A binder to this site on a bacterial protein kinase domain-containing protein faces a mixed chemical problem. Leucines and phenylalanines offer greasy surface to bury, but lysines and glutamates lie among them, and a loop and a strand present backbone groups that can take hydrogen bonds. The binder has to cover the nonpolar parts without stranding the polar ones.

The target's sequence: MNQRTDIRDQAYLSGSEVKKLNFIKASTALEFRKYYRSGLRSHIFEVLEAREVQKETQGEIIEGIRMFPRARPLKMFRILRTRFKNKEAVFQEIKKYNTLLKFLGSDLIALSEEFMADYTGTGESQIVLCGLQEYVDGQILDPWRLFGDNYLMDLFGSMPRTDGLDHPTLVDKARKNIKNFVKKIREMITLTGYIPDLAGIGNLILTPEGDLKLVDINNIVEIKLNDTIPLDDKGYPSCDVSIEVLSILERDILQQEIHMDDPLYRLFLSPERRKKVKAIENEFYTYL

The starting design, a 63-residue minibinder: MIRMLAEIFAGTFYFMPFDPDVLVEGESDPDDDETTFIVLTSDGEVYVLDADELEEFLERRRR

The two are predicted to dock like this:
């Protein structure tokens, strides 16, 4: 690895390279494993016990049979690719996360500690934003694939069984948690003007216990109640798409009517605006 | 969470726990198992804590 290259510019960063970073302690007890959903905004790693990784890859003998149990992450570790002008800019991003946590609570998000570290790998001290985040085990709740009454039942059918609750009861629990999630997001929007990123596939996880967790906590944006369509730093209309996802959760999972007298939905879900947003999305995907 | 931060991270790192009136600086040598946490509150108080003490400090401030 070239030590002059900023890790935030690298397309790929391995777990062994993470262990060599100046802000990571030398440890033989923990390993970092690249997470398959690492995105354009950050490097993402599973943090695992080394002995559990060894059992997964080399196996262990259990009752005379060599088994390869899956290692379960202790936490998720993220290194953001975003560059910041100064420490104050980083603290403003951390404060946005603290606002999200205040409104949603630890029951509805993958709890994270967002922190700033000094990074010296390029030869001079630079600021990086990182997060150490709860690992959430479950299935992606994909709002774009919601079909009738069977979607949630099928999701629970694909998960390990949880003692004490049957699938219809888990579906009822999930609907209640999704209702609460929508309520909390709307309260956050009303009181602060900010919305978390609901646009990405994989941002919402449904656990085998029927709990809903938001895992993407870093693209929290201010809603502007005007005709402009804001784009994120990748050129994607994440604010508009997130509001559309919110409406899909209400309509298709909660089976509630969308109230177009609501100023939020009247502006962001108008047919004229949705047509413009769709055109921007199509252009975005053409350049990927 | 605090114990994991102390176990994994070296040098100087800064965070604001879910209590936004508190700034925490973690300091450790890369080879040291211990981390010292320096806590600054919004009213100007300063504390020097280990990981267990920081966990207790944050628990008391949760209301």
């Amino acid at each position: 690895m070239n030590q002059r290259t900023d890790i935030r510019d690298q397309a790929y960063l391995s777990g062994s390279e993470v262990k060599k970073l100046n802000f990571i302690k030398a440890s033989t007890a923990l390993e970092f494993r690249k997470y398959y959903r690492s995105g354009l905004r950050s490097h993402i790693f599973e943090v695992l016990e080394a002995r559990e990784v060894q059992k997964e890859t080399q196996g262990e003998i259990i009752e005379g049979i060599r088994m390869f149990p899956r290692a379960r992450p202790l936490k998720m570790f993220r290194i953001l690719r975003t560059r910041f002008k100064n420490k104050e800019a980083v603290f403003q991003e951390i404060k946005k996360y603290n606002t999200l946590l205040k409104f949603l609570g630890s029951d509805l998000i993958a709890l994270s500690e967002e922190f700033m570290a000094d990074y010296t790998g390029t030869g001079e001290s630079q600021i990086v934003l990182c997060g150490l985040q709860e690992y959430v085990d479950g299935q992606i709740l994909d709002p774009w694939r919601l079909f009738g009454d069977n979607y949630l039942m099928d999701l629970f059918g694909s998960m390990p069984r949880t003692d004490g609750l049957d699938h219809p009861t888990l579906v009822d629990k999930a609907r209640k948690n999704i209702k609460n999630f929508v309520k909390k997001i709307r309260e956050m929007i009303t009181l602060t003007g900010y919305i978390p990123d609901l646009a990405g596939i994989g941002n919402l996880i449904l656990t085998p216990e029927g709990d809903l967790k938001l895992v993407d906590i870093n693209n929290i944006v201010e809603i502007k109640l005007n005709d402009t369509i804001p784009l994120d730093d990748k050129g994607y209309p994440s604010c508009d798409v997130s509001i559309e996802v919110l409406s899909i959760l209400e309509r298709d999972i909660l089976q509630q009517e969308i109230h177009m007298d609501d100023p939020l939905y009247r502006l962001f879900l108008s047919p004229e605006r949705r047509k413009k947003v769709k055109a921007i999305e199509n252009e975005f995907y053409t350049y990927l | 969470m605090i114990r994991m931060l102390a176990e994994i991270f070296a040098g100087t790192f800064y965070f604001m726990p879910f209590d936004p009136d508190v700034l925490v600086e973690g300091e450790s040598d890369p080879d040291d198992d211990e981390t010292t946490f320096i806590v600054l509150t919004s009213d100007g108080e300063v504390y020097v804590l280990d990981a267990d003490e920081l966990e207790e400090f944050l628990e008391r401030r949760r209301r």

All structures here, and all verdicts on whether a change helps or hurts binding, come from computation rather than measurement.

The binder's first helix lies against target L30, L74, F115 and L132, and its backbone hydrogen-bonds to the loop carrying target F23 and K25. Its first strand pairs with target M116, and the loop that follows reaches a helical surface around target F91. Each step makes one change to the parent, meaning the best design up to that point.

## Step 1: Lysine at position 8

With I8K, predicted affinity decreases sharply. In the binder's first helix, I8 nestles against target L30, F32 and L132 while its backbone bonds to that of target K25. Lysine keeps the bond and the L30 contact but gives up F32 and L132, and binder E7 loses touch with L30. The likely problem is a charge brought into a greasy patch, with less of that patch covered.

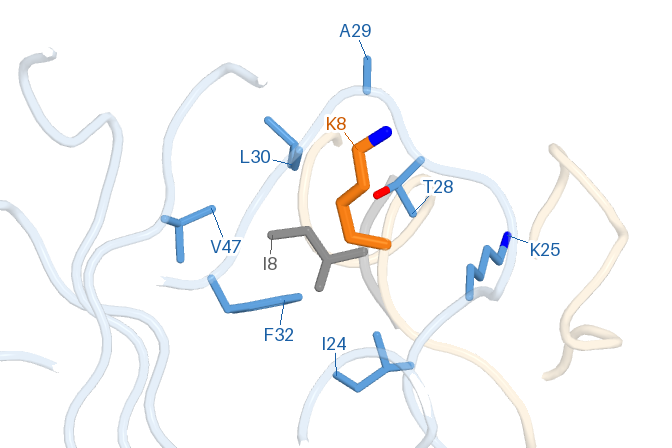
I8K beside target K25, L30 and F32, with the old side chain in gray, the new one in orange and target residues in blue. Throughout, dashed lines are the polar contacts of just the one model drawn; a bond that most other predictions lack is treated as absent in the text.

## Step 2: Tryptophan at position 9

F9W is expected to be a much weaker binder. F9, just past the helix, touches target I24, F77 and F115. Tryptophan keeps these and adds F23, A117 and C130, but elsewhere binder F13 leaves target A117, binder M16 leaves target I94, and binder T35 loses its hydrogen bond to target K25. The larger ring probably makes room for itself at the expense of the surrounding fit.

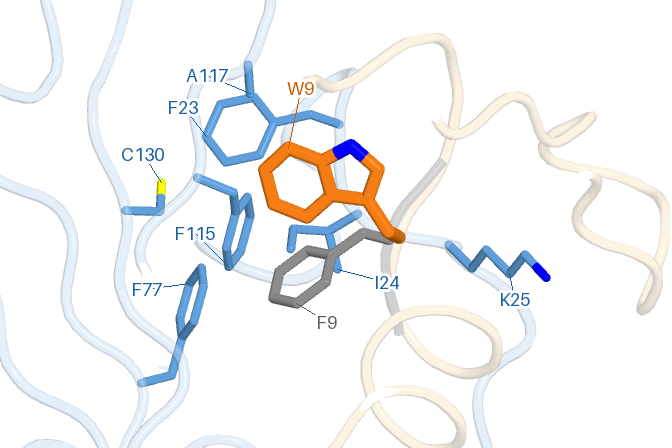
F9W among target F23, I24, F77, F115, A117 and C130.

## Step 3: Glutamate at position 18

F18E is predicted to be neutral. This binder loop position rests against L101 on the target's helical surface, and glutamate does too, while binder D33 gains hydrogen bonds to target K25 and S27. That a charge can replace the ring suggests a partly exposed spot, where glutamate's carbons can meet the leucine while its carboxylate stays in water.

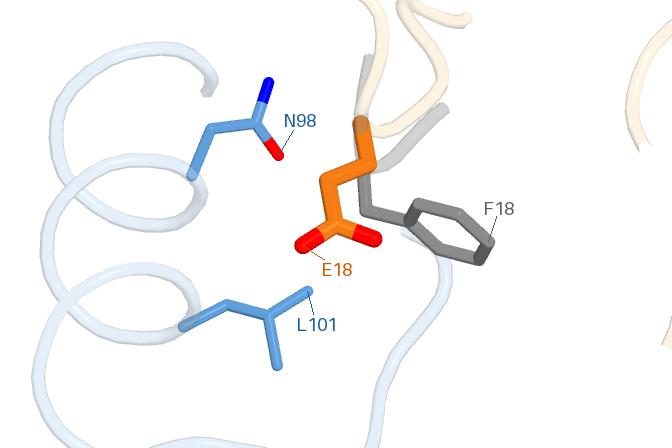
F18E with target N98 and L101.

## Step 4: Aspartate at position 7

E7D leaves predicted affinity about where it was. E7, in the binder's helix, leans on target L30. Aspartate keeps the negative charge but is one carbon shorter, and it only grazes target K25. The contact between E7 and L30 appears to contribute little.

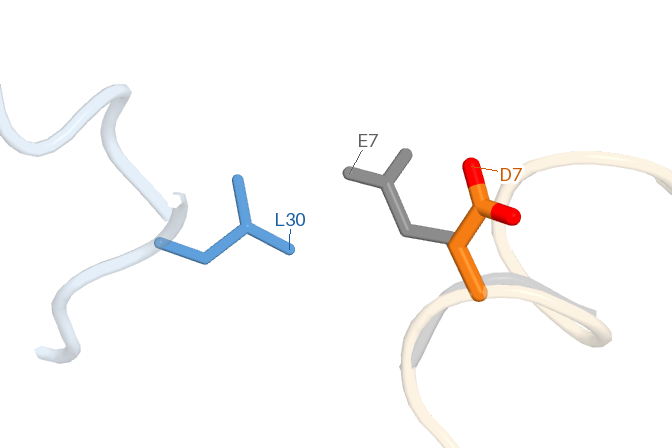
E7D next to target L30.

## Step 5: Serine at position 6

The modelled interaction is essentially unchanged by A6S. Binder A6 hydrogen-bonds to target K25 through its backbone, which serine does equally well. The added hydroxyl finds no target partner, and the neighboring E7 slips off target L30, again at no evident cost.

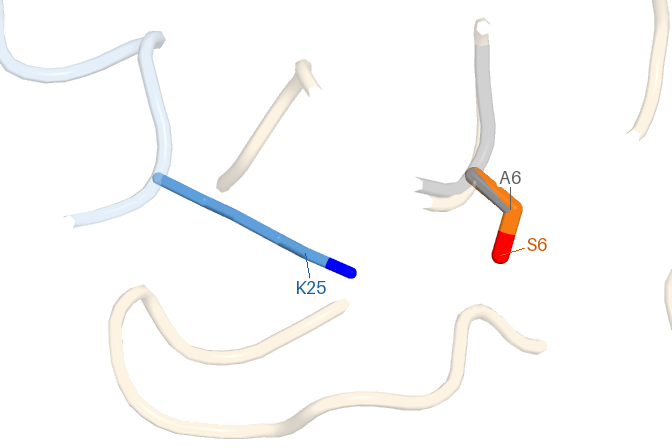
A6S with target K25.

## Step 6: Tyrosine at position 1

M1Y is inferior by the score. The binder's first residue lies against target K75, S112, E113 and L132. Tyrosine retains these, adds L111, and hydrogen-bonds to the backbone of target L111 and E134, but binder I8 loses target L132. Perhaps the rigid ring shifts the helix where a flexible methionine can adapt, and the new bonds fail to compensate.

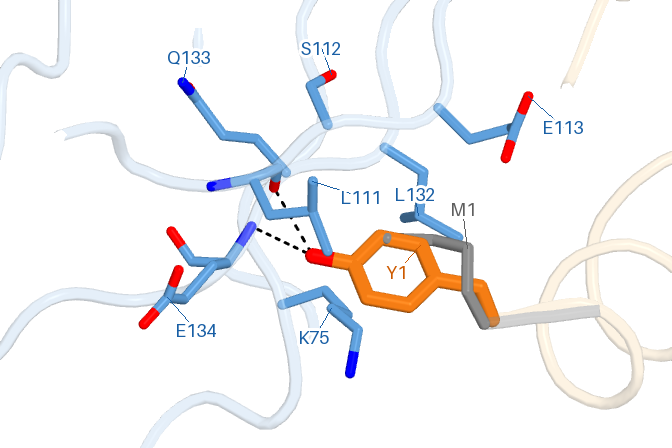
M1Y among target K75, L111, S112, E113, L132 and E134.

## Step 7: Valine at position 10

A10V is predicted to be deleterious. Binder A10 sits against target F23 and K25 and forms a backbone hydrogen bond with F23. Valine preserves all this and also reaches target I24, while a backbone bond to K25 passes from binder D32 to D33. The contacts offer no clear explanation, though a branched side chain may crowd a place where two backbones come so close.

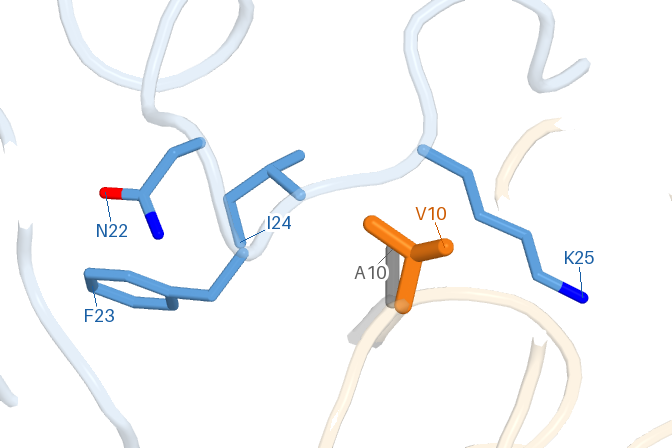
A10V against target N22, F23, I24 and K25.

## Step 8: Aspartate at position 35

Predicted affinity decreases steeply with T35D. In the parent, T35 reaches from a binder loop to hydrogen-bond with target K25. An aspartate near a lysine might seem a natural salt bridge, but the variant cannot be placed on the target reliably, so its contacts are unknown. One possibility is that another negative charge disturbs a loop already rich in acidic residues.

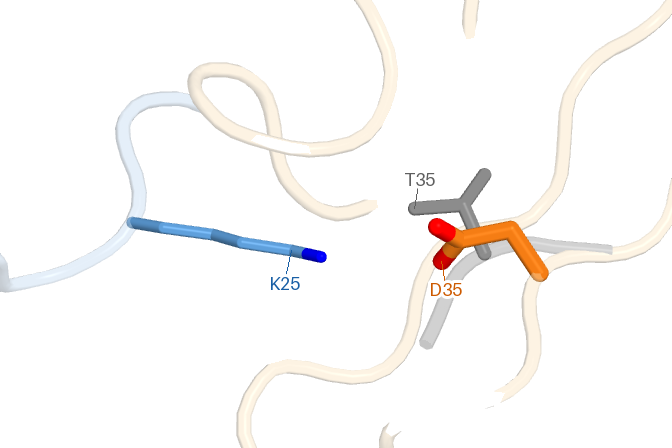
T35D near target K25.

## Step 9: Histidine at position 5

The modelled interaction gets weaker with L5H. From the binder's helix, L5 covers target E113, F115 and L132, and histidine meets the same residues. Binder Y14 gains a hydrogen bond to target K87, but binder F13 loses target F115 and binder M16 loses target I94. A flat, polar ring is probably a poorer match than leucine for this largely nonpolar surface.

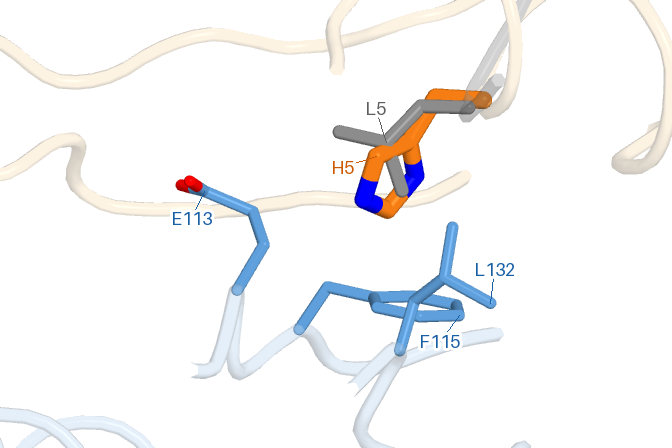
L5H with target E113, F115 and L132.

## Step 10: Tryptophan at position 6

A6W is far inferior by the score. The backbone bond to target K25 survives, but the big ring finds nothing on the target to rest against. Along the binder's helix, M1 loses target L132, E7 loses L30 and I8 loses F32. Since serine is tolerated here, bulk is the likely cause, perhaps by altering how the helix sits within the binder.

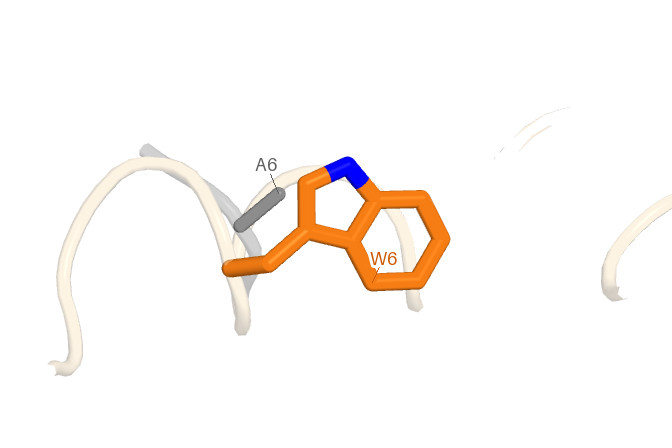
A6W, with no target residue close enough to be drawn.

## Step 11: Proline at position 15

F15P is predicted to be strongly deleterious. F15, on the binder's first strand, lies across target E113 and F115, whereas proline only brushes E114 and F115. Binder M1, L5 and F13 also lose target contacts. Proline removes the aromatic surface and, with its constrained backbone and missing amide hydrogen, probably distorts the strand too.

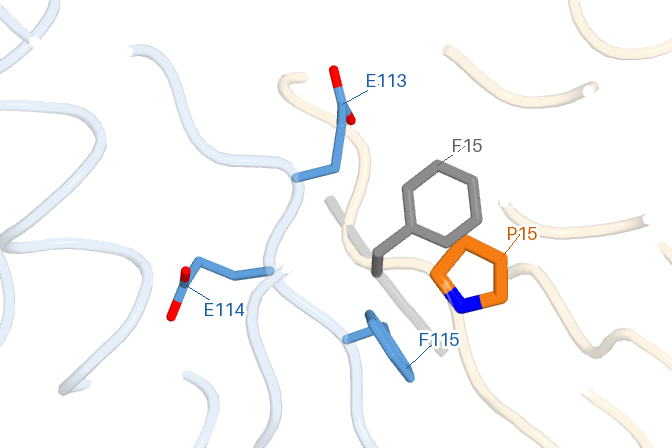
F15P beside target E113, E114 and F115.

## Step 12: Leucine at position 9

With F9L, predicted affinity increases, and this design becomes the parent. Leucine keeps target F115 but lets go of I24 and F77. The binder's helix rearranges its contacts: M4 gains target L30, and I8 trades L30 and L132 for F77. Binder F13 also loses target F115. Taken with F9W, this suggests a tight space where a smaller hydrophobic residue lets its neighbors settle better.

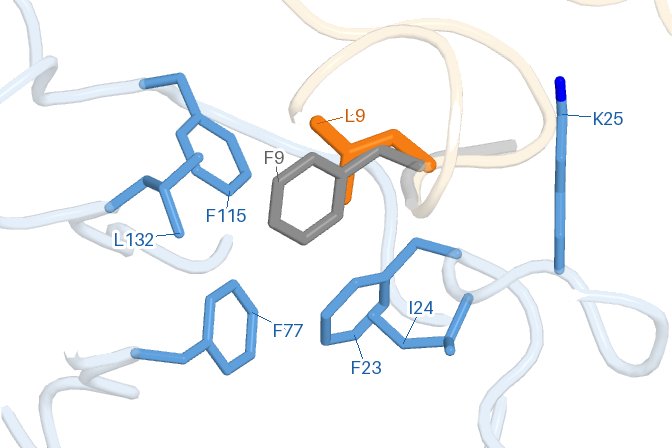
F9L among target F23, I24, F77, F115 and L132.

## Step 13: Valine at position 15

F15V is expected to be a weaker binder than the new parent. Valine still touches target E113 but no longer reaches F115, and binder Y14 moves from target F91 to K87. Unlike proline, valine suits a strand well, so the loss under both replacements suggests that the ring's contact with F115 matters in itself.

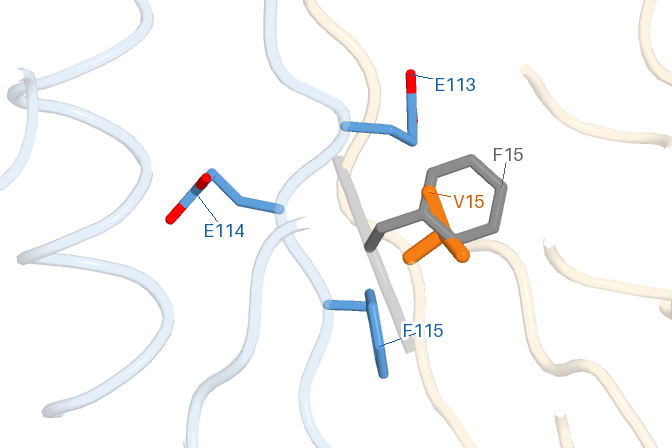
F15V beside target E113, E114 and F115.

## Step 14: Arginine at position 9

The modelled interaction gets much weaker with L9R. The parent's leucine rests on target F115, while the arginine variant yields no trustworthy binding arrangement from which to read contacts. A long, charged side chain is plausibly both too large and too polar for a space that favors leucine over the aromatic rings.

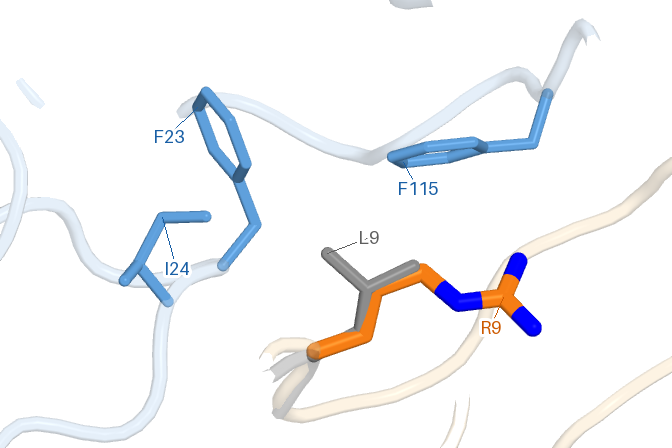
L9R with target F23, I24 and F115.

## Step 15: Valine at position 8

I8V is about level with the parent by the score, and is not kept. Valine holds on to target F32 and the backbone bond with K25 but loses F77, while binder T12 gains a backbone bond with target D118. Set against I8K, this suggests that nonpolar character matters more here than the extra carbon of isoleucine.

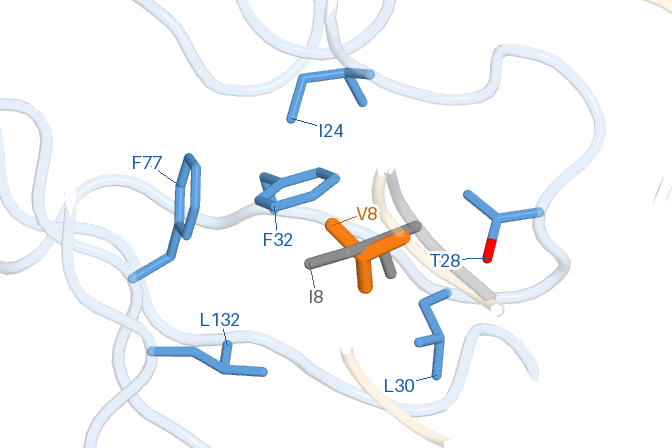
I8V among target I24, L30, F32, F77 and L132.

## Step 16: Lysine at position 19

D19K is predicted to be beneficial and is carried forward. Neither side chain at this binder loop position makes a lasting contact with the target. The differences appear elsewhere: binder F18 gains target N98, and binder I8 exchanges target F77 for I24 and L30. Reversing the charge may alter the loop's shape or the electrostatics of an acidic binder, but the contacts do not establish a cause.

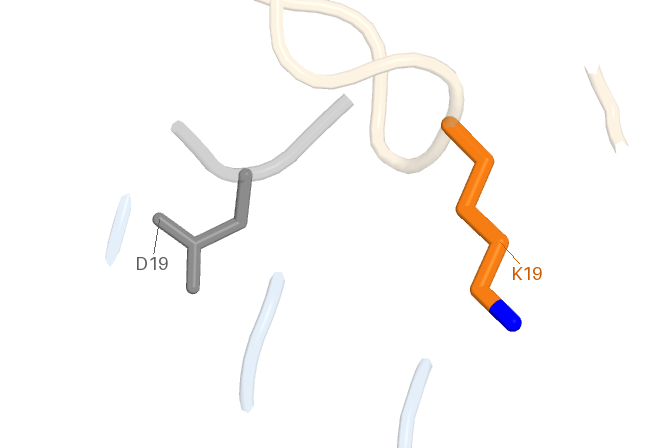
D19K, with the old binder laid onto the new pose and no target residue close enough to be drawn.

## What the target wants

The best design overall is F9L/D19K. It is expected to be a much stronger binder than the start, and its interface is modelled with confidence.

Its sequence: MIRMLAEILAGTFYFMPFKPDVLVEGESDPDDDETTFIVLTSDGEVYVLDADELEEFLERRRR

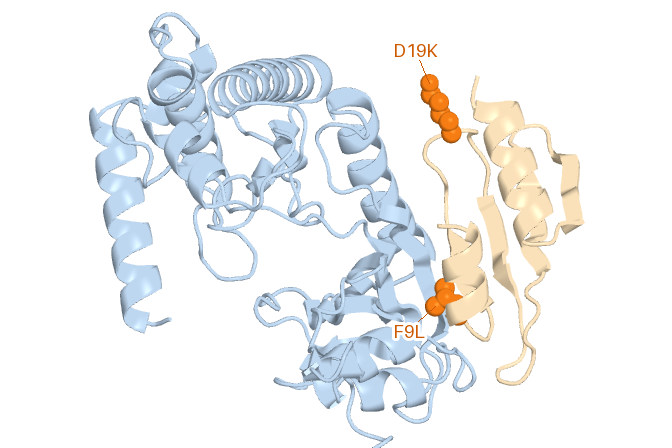
The whole final complex, with the target in pale blue, the binder in pale orange and the changed side chains, F9L/D19K, as orange spheres.

The predictions favor a well-fitted hydrophobic core over target L30, F32, F115 and L132. On the binder, that means methionine over tyrosine at position 1, leucine at 5 and 9, isoleucine or valine at 8, and phenylalanine at 15. Binder M4, Y14, M16 and L23 add to the interface, the last three around target F91, though none is varied here.

Backbone hydrogen bonds from binder positions 6, 8, 10 and 14 hold the target's loop and strand. The predictions favor small residues at 6 and 10, and threonine over aspartate at 35, beside target K25. Positions 7 and 18 tolerate the replacements tried, and lysine is preferred to aspartate at 19, away from direct contact.

The changes to avoid are charged or polar side chains in the core, proline in the pairing strand, and extra bulk at positions 1, 6, 9 and 10. On this target, a side chain that touches more residues often comes with lower predicted affinity, so each change is best judged by the fit of the whole interface.